# Shaping a minibinder against an integron gene cassette protein

A tryptophan sits on a β-strand of our target, an integron gene cassette protein from Alteromonadaceae, offering its broad aromatic ring to a binding partner. Nearby runs a helix lined with charged and polar side chains.

Target sequence: MTERKLINELTNVCEAFKTQGNGFIWLTHQGHWRSPDVVAVFTTERQRNNALSDGWDEAFITQVTIALESIKSTPNSIRFDSEEACDKQSQGDWEKHLSKPLYH

Starting minibinder, 91 residues: NNKRPLNQEERIDVRFDIWITYKKASAEIHASSMDEKTKKKLKSALLRAANAKSAESARRLADYVEKIRGQLSPKLLKLLEKVLRLIDMLN

Modelled complex:
């Protein structure tokens, strides 16, 4: 039921942000709908780095947080990745790439 | 084309149906006898299409499905085609 609402909210965020033409192309989530791990994907590492330098990440995090609050959810984590990084680090295997633990 | 636009509730249902169908297709790929390289390529194309929901990502998935069609079980093919039809409904 509420995973249905999560998919809808995250899809709205995805569509809103990919119109900006900065290399962001899709997002996905993992984990429970109440505390999902969200991954935003760019085409290249250069595009990802440029967006993070421009404050795109703050805007994205804000919008995801607002969208999830509307369904009584909160993101467990929000991270930023790229097709280029997946190709280099995980041989283009997104399932493998997304299973890697986060370290801070 | 002559399709009427989906209303908001229909779009929500289609978005969720894509997610559910993608999960079923992913499980079928995992359980299949295809070689691991083919499984990885198909899972990645499927994941991109299901999450991006764009015409381009769907076209890439459709192209790859045609390339490997002879290796796909009827059940898996039906699930992949359903994902493609659902994405088409949004575009």
């Amino acid at each position: 039921m509420t995973e249905r609402k999560l998919i809808n909210e995250l899809t709205n965020v995805c569509e809103a942000f990919k119109t900006q033409g900065n290399g962001f192309i899709w997002l996905t989530h993992q984990g429970h709908w109440r505390s999902p791990d969200v991954v935003a994907v760019f085409t290249t590492e250069r595009q990802r780095n440029n967006a993070l330098s421009d404050g795109w990440d703050e805007a994205f995090i804000t919008q995801v947080t607002i969208a999830l609050e509307s369904i009584k959810s909160t993101p467990n984590s929000i991270r930023f990745d790229s097709e280029e990084a997946c190709d280099k680090q995980s041989q283009g295997d997104w399932e493998k790439h997304l299973s890697k633990p986060l370290y801070h | 084309n002559n399709k009427r636009p989906l209303n908001q509730e229909e779009r929500i249902d289609v978005r969720f149906d894509i997610w559910i169908t993608y999960k079923k297709a992913s499980a079928e790929i995992h359980a299949s006898s295809m070689d691991e390289k083919t499984k990885k390529k198909l899972k990645s194309a499927l994941l991109r299409a299901a999450n991006a929901k764009s015409a381009e990502s769907a076209r890439r998935l459709a192209d790859y499905v045609e390339k490997i069609r002879g290796q796909l079980s009827p059940k898996l093919l039906k699930l992949l085609e359903k994902v493609l039809r659902l994405i088409d409904m949004l575009n």

The binder's first helix lies along the target helix that runs through Glu3, Arg4 and Thr11. Its second helix covers that tryptophan, Trp26, and reaches the target's Glu83 and the stretch from Gly92 to Glu95. Each mutant below changes the binder and is compared with the working design, the best one so far. All structures and binding effects are computed, and none has been tested experimentally.

## 1. Ile12His

Ile12, in the binder's first helix, rests against the target's Arg4 and Asn8. With histidine there, predicted binding is greatly reduced. No reliable bound arrangement emerges, but a polar ring may fit poorly where a branched hydrocarbon sat.

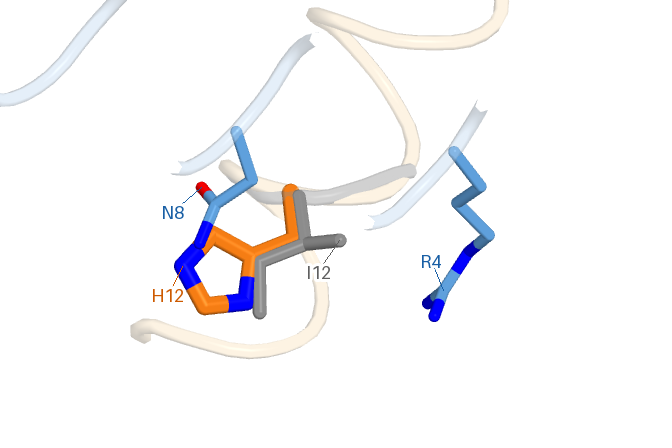
Ile12His laid onto the earlier design's pose, with the old side chain gray, the new one orange, and target Arg4 and Asn8 blue. Each close-up shows one of several predicted models, with close polar atoms joined by dashes; the discussion ignores those that don't recur across predictions.

## 2. Lys40Tyr

In the second helix, Lys40 leans on the target's Asp93. The tyrosine mutant ranks far lower and cannot be placed on the target with confidence. A bulky, neutral ring is plausibly a poor substitute for a flexible positive chain beside this acidic loop residue.

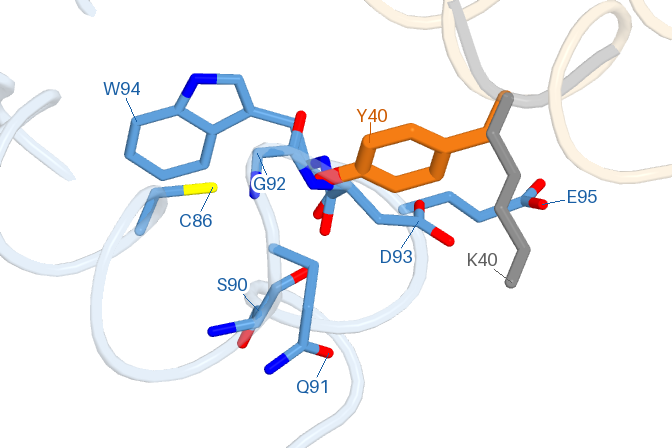
Lys40Tyr overlaid on the earlier pose, near target Cys86 and Ser90 through Glu95.

## 3. Lys40Asn + Asn51His

Lys40 touches target Asp93, while Asn51, further along the second helix, contacts target Trp26 and hydrogen-bonds to Thr28. The pair is predicted to be deleterious. The new side chains hydrogen-bond to Asp93 and Thr28 respectively, but position 51 leaves Trp26. The binder's Trp19 also loses its bond to target Glu3, and its Leu47 parts from target Trp94. Either mutation could be responsible.

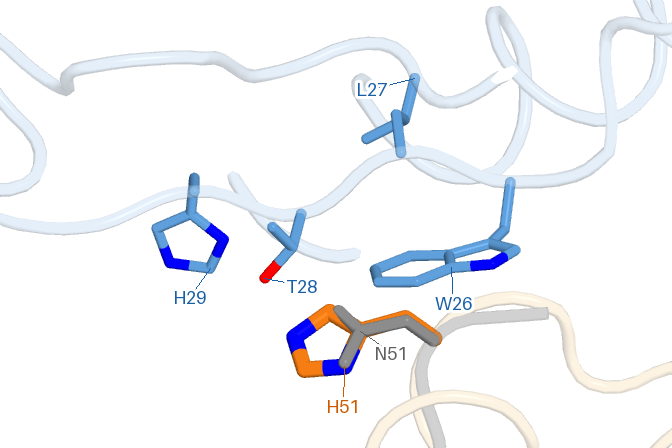
Asn51His beside target Trp26, Leu27, Thr28 and His29.

## 4. Arg15Ile

Arg15, in the first helix, hydrogen-bonds to the target's Asn8 and Asn12, touches its Thr11 and forms a salt bridge with its Glu15. The isoleucine mutant is expected to be a stronger binder and becomes the working design. Ile15 keeps only the Thr11 contact, while the binder's Phe16 now reaches target Ile7. In this setting, nonpolar packing may make up for the lost polar bonds.

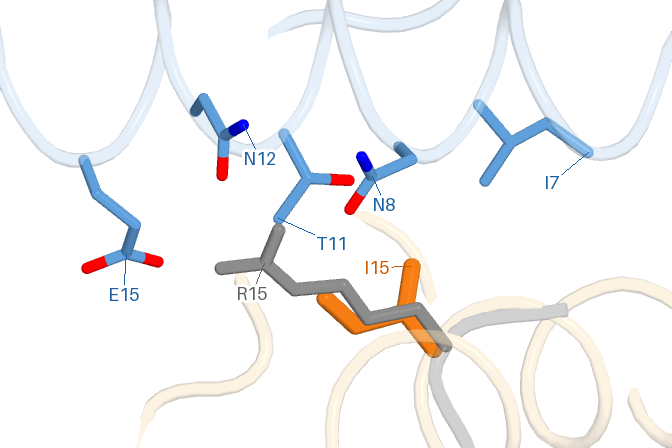
Arg15Ile among target Ile7, Asn8, Thr11, Asn12 and Glu15.

## 5. Arg48Ala

From the second helix, Arg48 lies against target Trp26 and forms a salt bridge with Glu83. Trimming it to alanine is predicted to be very harmful. Ala48 only grazes those partners, so the likely cost is losing both ring coverage and charge pairing.

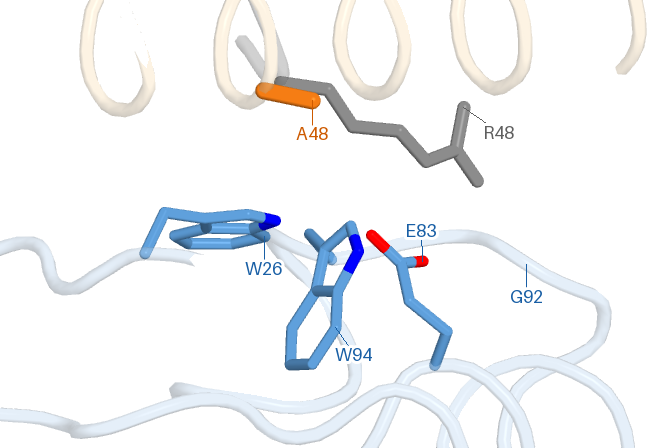
Arg48Ala with target Trp26, Glu83, Gly92 and Trp94.

## 6. Arg48Lys

Lysine now replaces the same arginine beside target Trp26 and Glu83. Predicted binding is sharply reduced. Lys48 keeps the salt bridge and touches target Trp26 and Trp94, though the binder's Ser44 loses its hydrogen bond to the Trp94 backbone. Charge alone seems insufficient, and arginine's flat guanidinium group may matter.

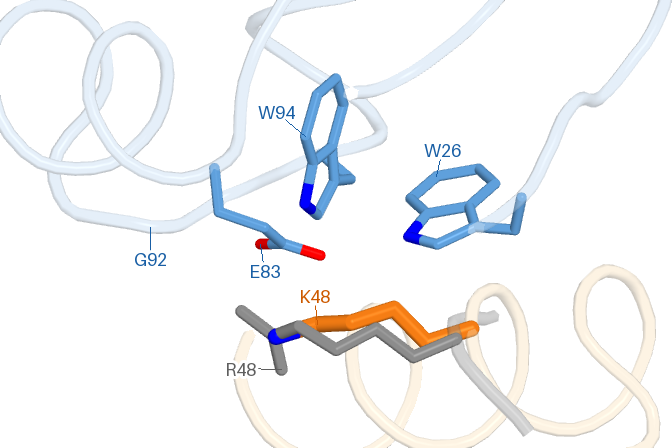
Arg48Lys with target Trp26, Glu83, Gly92 and Trp94.

## 7. Lys53Thr

Lys53, in the loop after the second helix, touches and hydrogen-bonds to target Thr11. The threonine mutant ranks lower. Thr53 makes no lasting contact with the target, probably because it is too short to span the gap.

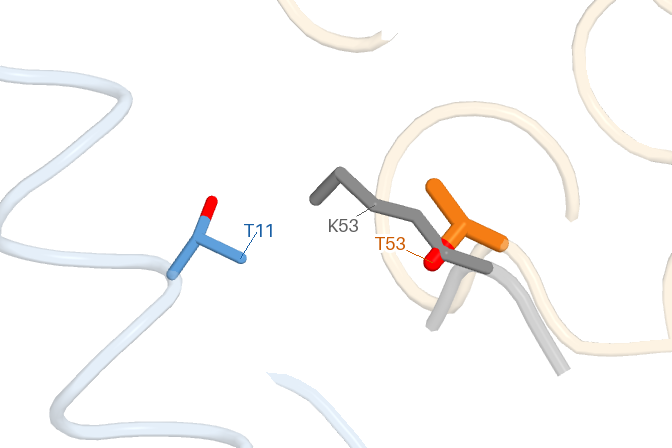
Lys53Thr and target Thr11.

## 8. Asn51Ala

Asn51 sits against target Trp26 and Thr28, hydrogen-bonding to the latter. Alanine is predicted to be beneficial and joins Ile15 in the working design. Ala51 retains only Trp26. Elsewhere, the binder's Lys23 gains a salt bridge to target Glu3, and its Phe16 slips off target Ile7. A methyl group may settle against the strand more easily than an amide that must shed water.

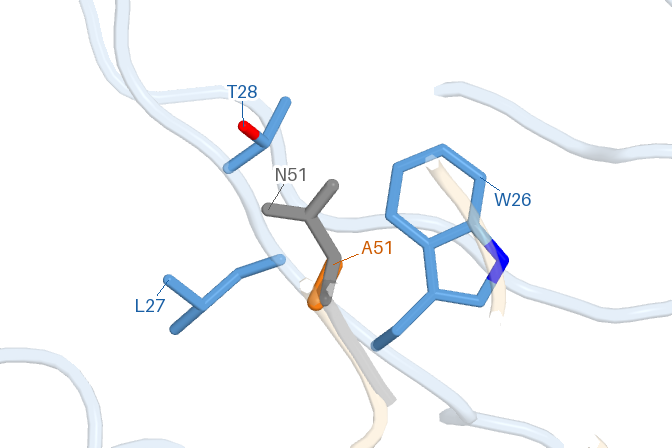
Asn51Ala beside target Trp26, Leu27 and Thr28.

## 9. Ile15Leu + Arg48Lys

In the working design, Ile15 touches target Ile7 and Thr11, and Arg48 engages target Trp26 and Glu83. This double mutant is expected to be a much weaker binder. Leu15 loses Ile7, while Lys48 keeps both partners. The contacts explain little, but lysine's showing in mutant 6 makes it the likelier cause.

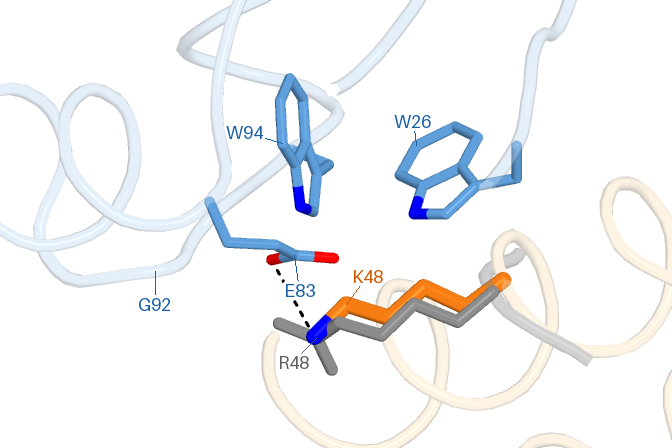
Arg48Lys in the double mutant, with target Trp26, Glu83, Gly92 and Trp94.

## 10. Phe16Trp + Trp19Met

Both positions lie in the first helix. Phe16 contacts target Glu3 and Arg4, while Trp19 hydrogen-bonds to Glu3 and touches target Ile7 and His29. Together the mutations reduce predicted binding. Trp16 adds a contact with Ile7, but Met19 holds on to Ile7 alone. Losing the aromatic hydrogen-bond donor is a plausible cause, though neither change is isolated.

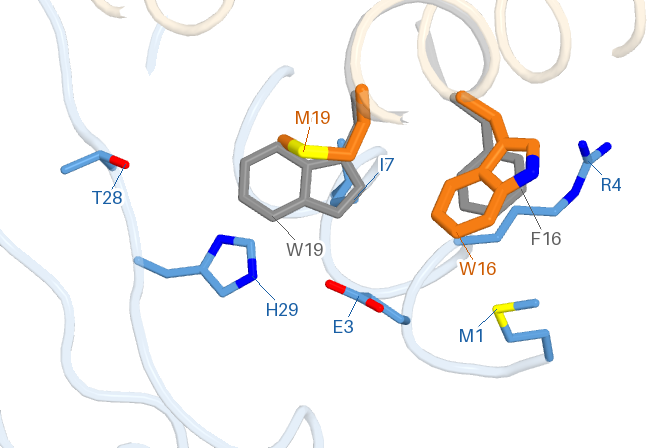
Phe16Trp + Trp19Met near target Glu3, Arg4, Ile7 and His29.

## 11. Lys23Ala + Lys40Met

Lys23, in the first helix, pairs with target Glu3. Lys40 touches target Asp93 and here also hydrogen-bonds to the backbone of target Gln91. Replacing both is predicted to be strongly deleterious, and no convincing complex forms in the model. Removing positive charge opposite acidic residues may be the problem, but each lysine's share is unknown.

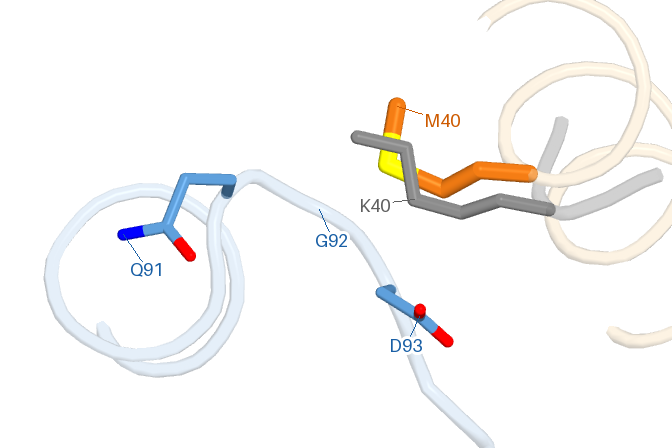
Lys40Met beside target Gln91, Gly92 and Asp93.

## 12. Trp19Tyr

Trp19 donates a hydrogen bond to target Glu3 and meets target Ile7 and His29. With tyrosine, predicted binding is essentially unchanged, and the working design keeps tryptophan. Tyr19 preserves these interactions and also lies against Glu3, which the binder's Phe16 no longer touches. Either aromatic donor appears able to do the job.

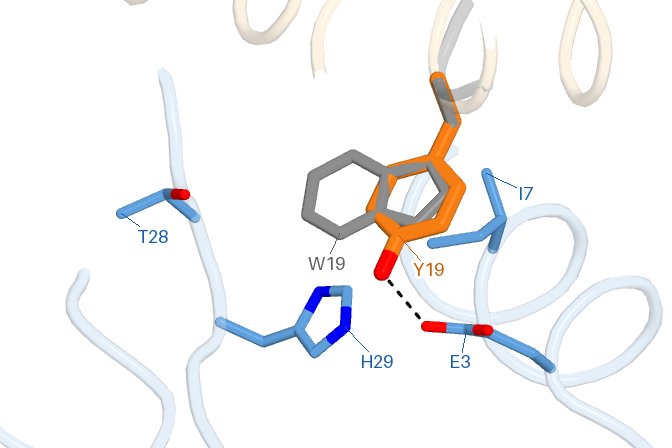
Trp19Tyr with target Glu3, Ile7, Thr28 and His29.

## 13. Ile15Leu

Ile15, which contacts target Ile7 and Thr11, now changes to leucine by itself. The swap is predicted to be neutral and is not carried forward. Leu15 touches only Thr11, suggesting that the Ile7 contact is dispensable and that Arg48Lys drove the result in mutant 9.

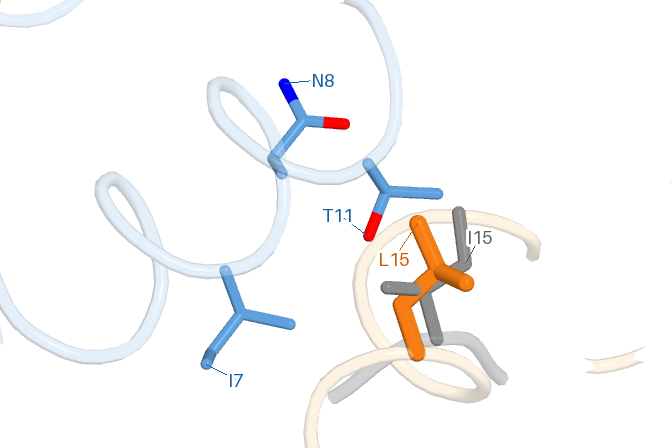
Ile15Leu near target Ile7, Asn8 and Thr11.

## 14. Lys53Val

Valine takes the place of the loop lysine that hydrogen-bonds to target Thr11. This mutant ranks far lower. Val53 finds no stable partner, and the binder's Phe16 loses touch with target Glu3. Like threonine, valine probably lacks the reach, and it has no polar group to offer.

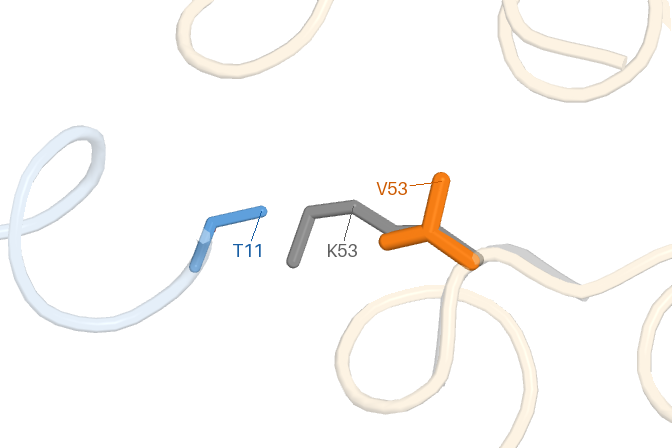
Lys53Val and target Thr11.

## 15. Ile12Ser + Ala51His

Ile12 rests on target Arg4 and Asn8, and Ala51 on target Trp26. The combination is predicted to be very harmful. Ser12 hydrogen-bonds to Asn8, and His51 spreads across target Trp26, Leu27 and Thr28, bonding to the last. However, the binder's Glu9 and Lys23 lose their salt bridges, and its Phe16 leaves target Glu3. The new bonds may come at the expense of the first helix's fit.

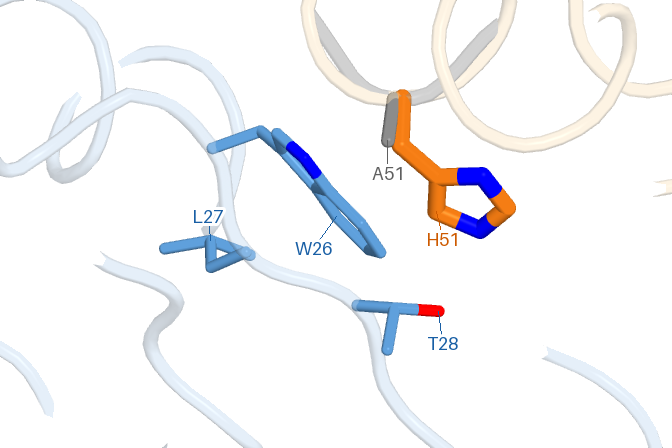
Ala51His beside target Trp26, Leu27 and Thr28.

## 16. Phe16Trp + Ala51Leu

These mutations enlarge Phe16, next to target Glu3 and Arg4, and Ala51, next to target Trp26. The result is expected to be a far weaker binder. Its position on the target is uncertain, so crowding at either site is only a guess.

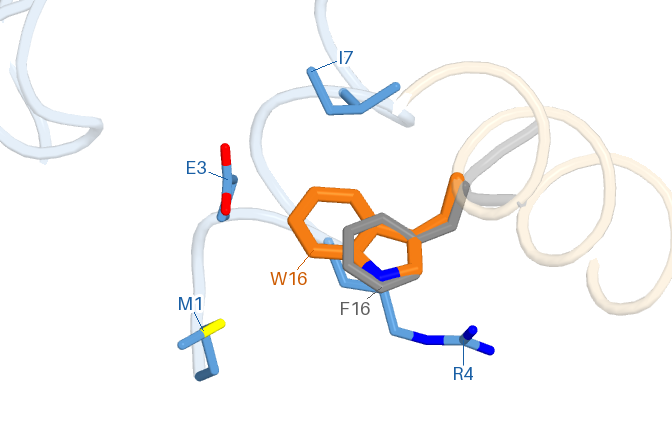
Phe16Trp overlaid on the earlier pose, with target Met1, Glu3, Arg4 and Ile7.

## 17. Arg48Gly

Arg48, the partner of target Trp26 and Glu83, becomes glycine. Predicted binding is greatly reduced, with no dependable model of the complex. Glycine removes the side chain and may also loosen the helix, consistent with a specific need for arginine here.

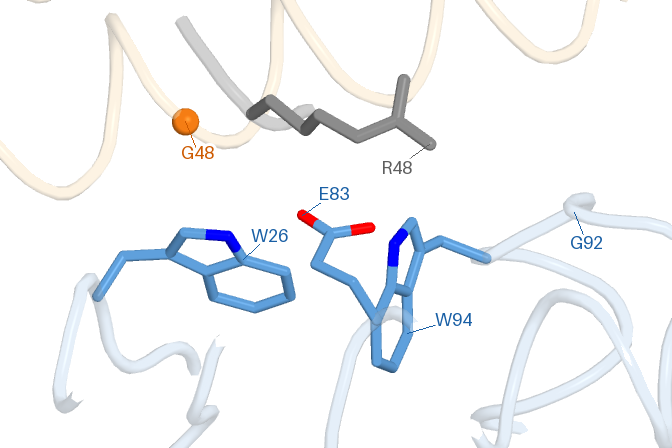
Arg48Gly with target Trp26, Glu83, Gly92 and Trp94.

## 18. Glu9His + Ser44Met

Glu9, in the first helix, forms a salt bridge with target Arg4. Ser44, in the second, hydrogen-bonds to the backbone of target Gly92 and Trp94. The double mutant ranks much lower and has no well-defined binding mode. Histidine lacks the negative charge and methionine lacks the hydroxyl, so either could account for it.

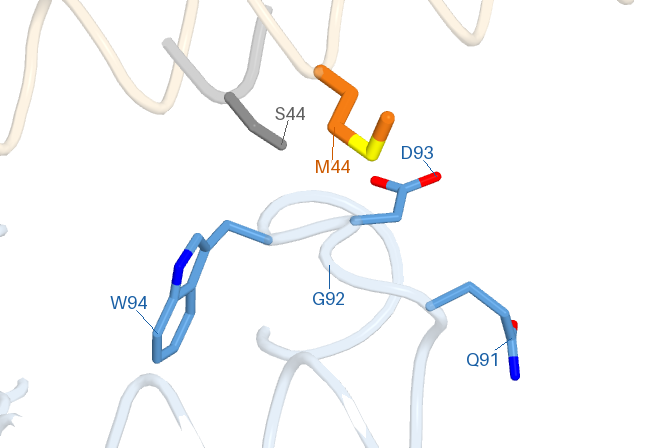
Ser44Met beside target Gln91, Gly92, Asp93 and Trp94.

## 19. Ile15Arg + Trp19Tyr

Ile15 touches target Ile7 and Thr11, while Trp19 meets target Glu3, Ile7 and His29. Predicted binding is improved, and both mutations enter the working design. Arg15 regains its bonds to target Asn8, Asn12 and Glu15, and Tyr19 keeps tryptophan's partners, although the binder's Arg11 loses a hydrogen bond to Asn12. Tyrosine alone is predicted to be neutral and isoleucine outranks arginine in mutant 4, so arginine's value seems to depend on what occupies positions 19 and 51.

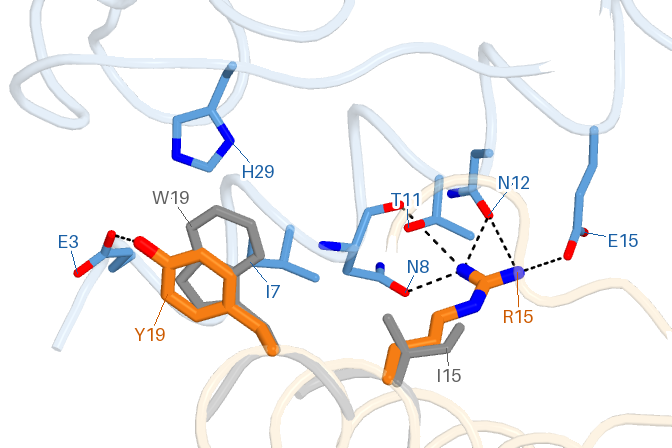
Ile15Arg + Trp19Tyr with target Glu3, Ile7, Asn8, Thr11, Asn12, Glu15 and His29.

## The resulting design

Mutant 19 is the best overall. It differs from the start only by Trp19Tyr + Asn51Ala, yet ranks far higher, and its interface is modeled with confidence.

Final sequence: NNKRPLNQEERIDVRFDIYITYKKASAEIHASSMDEKTKKKLKSALLRAAAAKSAESARRLADYVEKIRGQLSPKLLKLLEKVLRLIDMLN

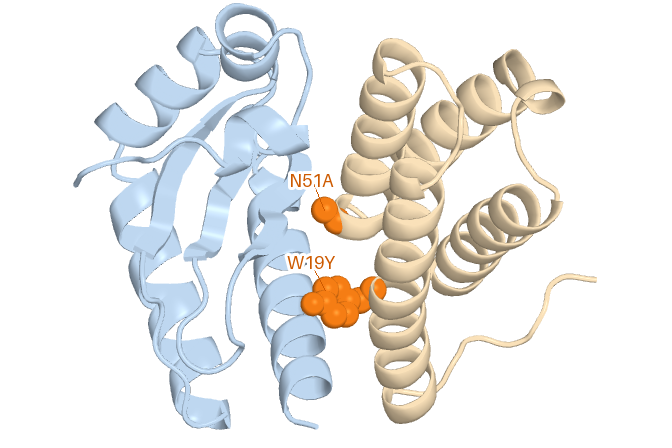
The final complex, with the target pale blue, the binder pale orange, and the Trp19Tyr and Asn51Ala side chains as orange spheres.

## What this target wants from a binder

Around target Trp26, the predictions favor arginine at binder position 48, where it covers the ring and pairs with target Glu83, and a small alanine at 51. They also favor the long reach of lysine from position 53 to target Thr11.

Along the target helix, they favor isoleucine at binder position 12 and an aromatic hydrogen-bond donor at 19, either tyrosine or tryptophan. Position 15 accepts isoleucine, leucine or arginine, with arginine preferred alongside Tyr19 and Ala51.

The best model also matches charges, setting the binder's Glu9 and Asp13 against target Arg4, and its Lys40 and Lys43 against target Asp93 and Glu95. The binder's Ser44 bonds to the target backbone, and its Phe16 and Leu47 supply nonpolar packing. Of these binder residues, only Lys40 is varied alone, so the evidence is thinner.

The predictions argue against replacing Arg48, even with lysine, against shortening Lys53, and against histidine at 12 or tyrosine at 40. Larger residues at 51 look unfavorable too, though they appear only in double mutants. An added hydrogen bond is no guarantee of better predicted binding, so check what the rest of the interface gives up for it.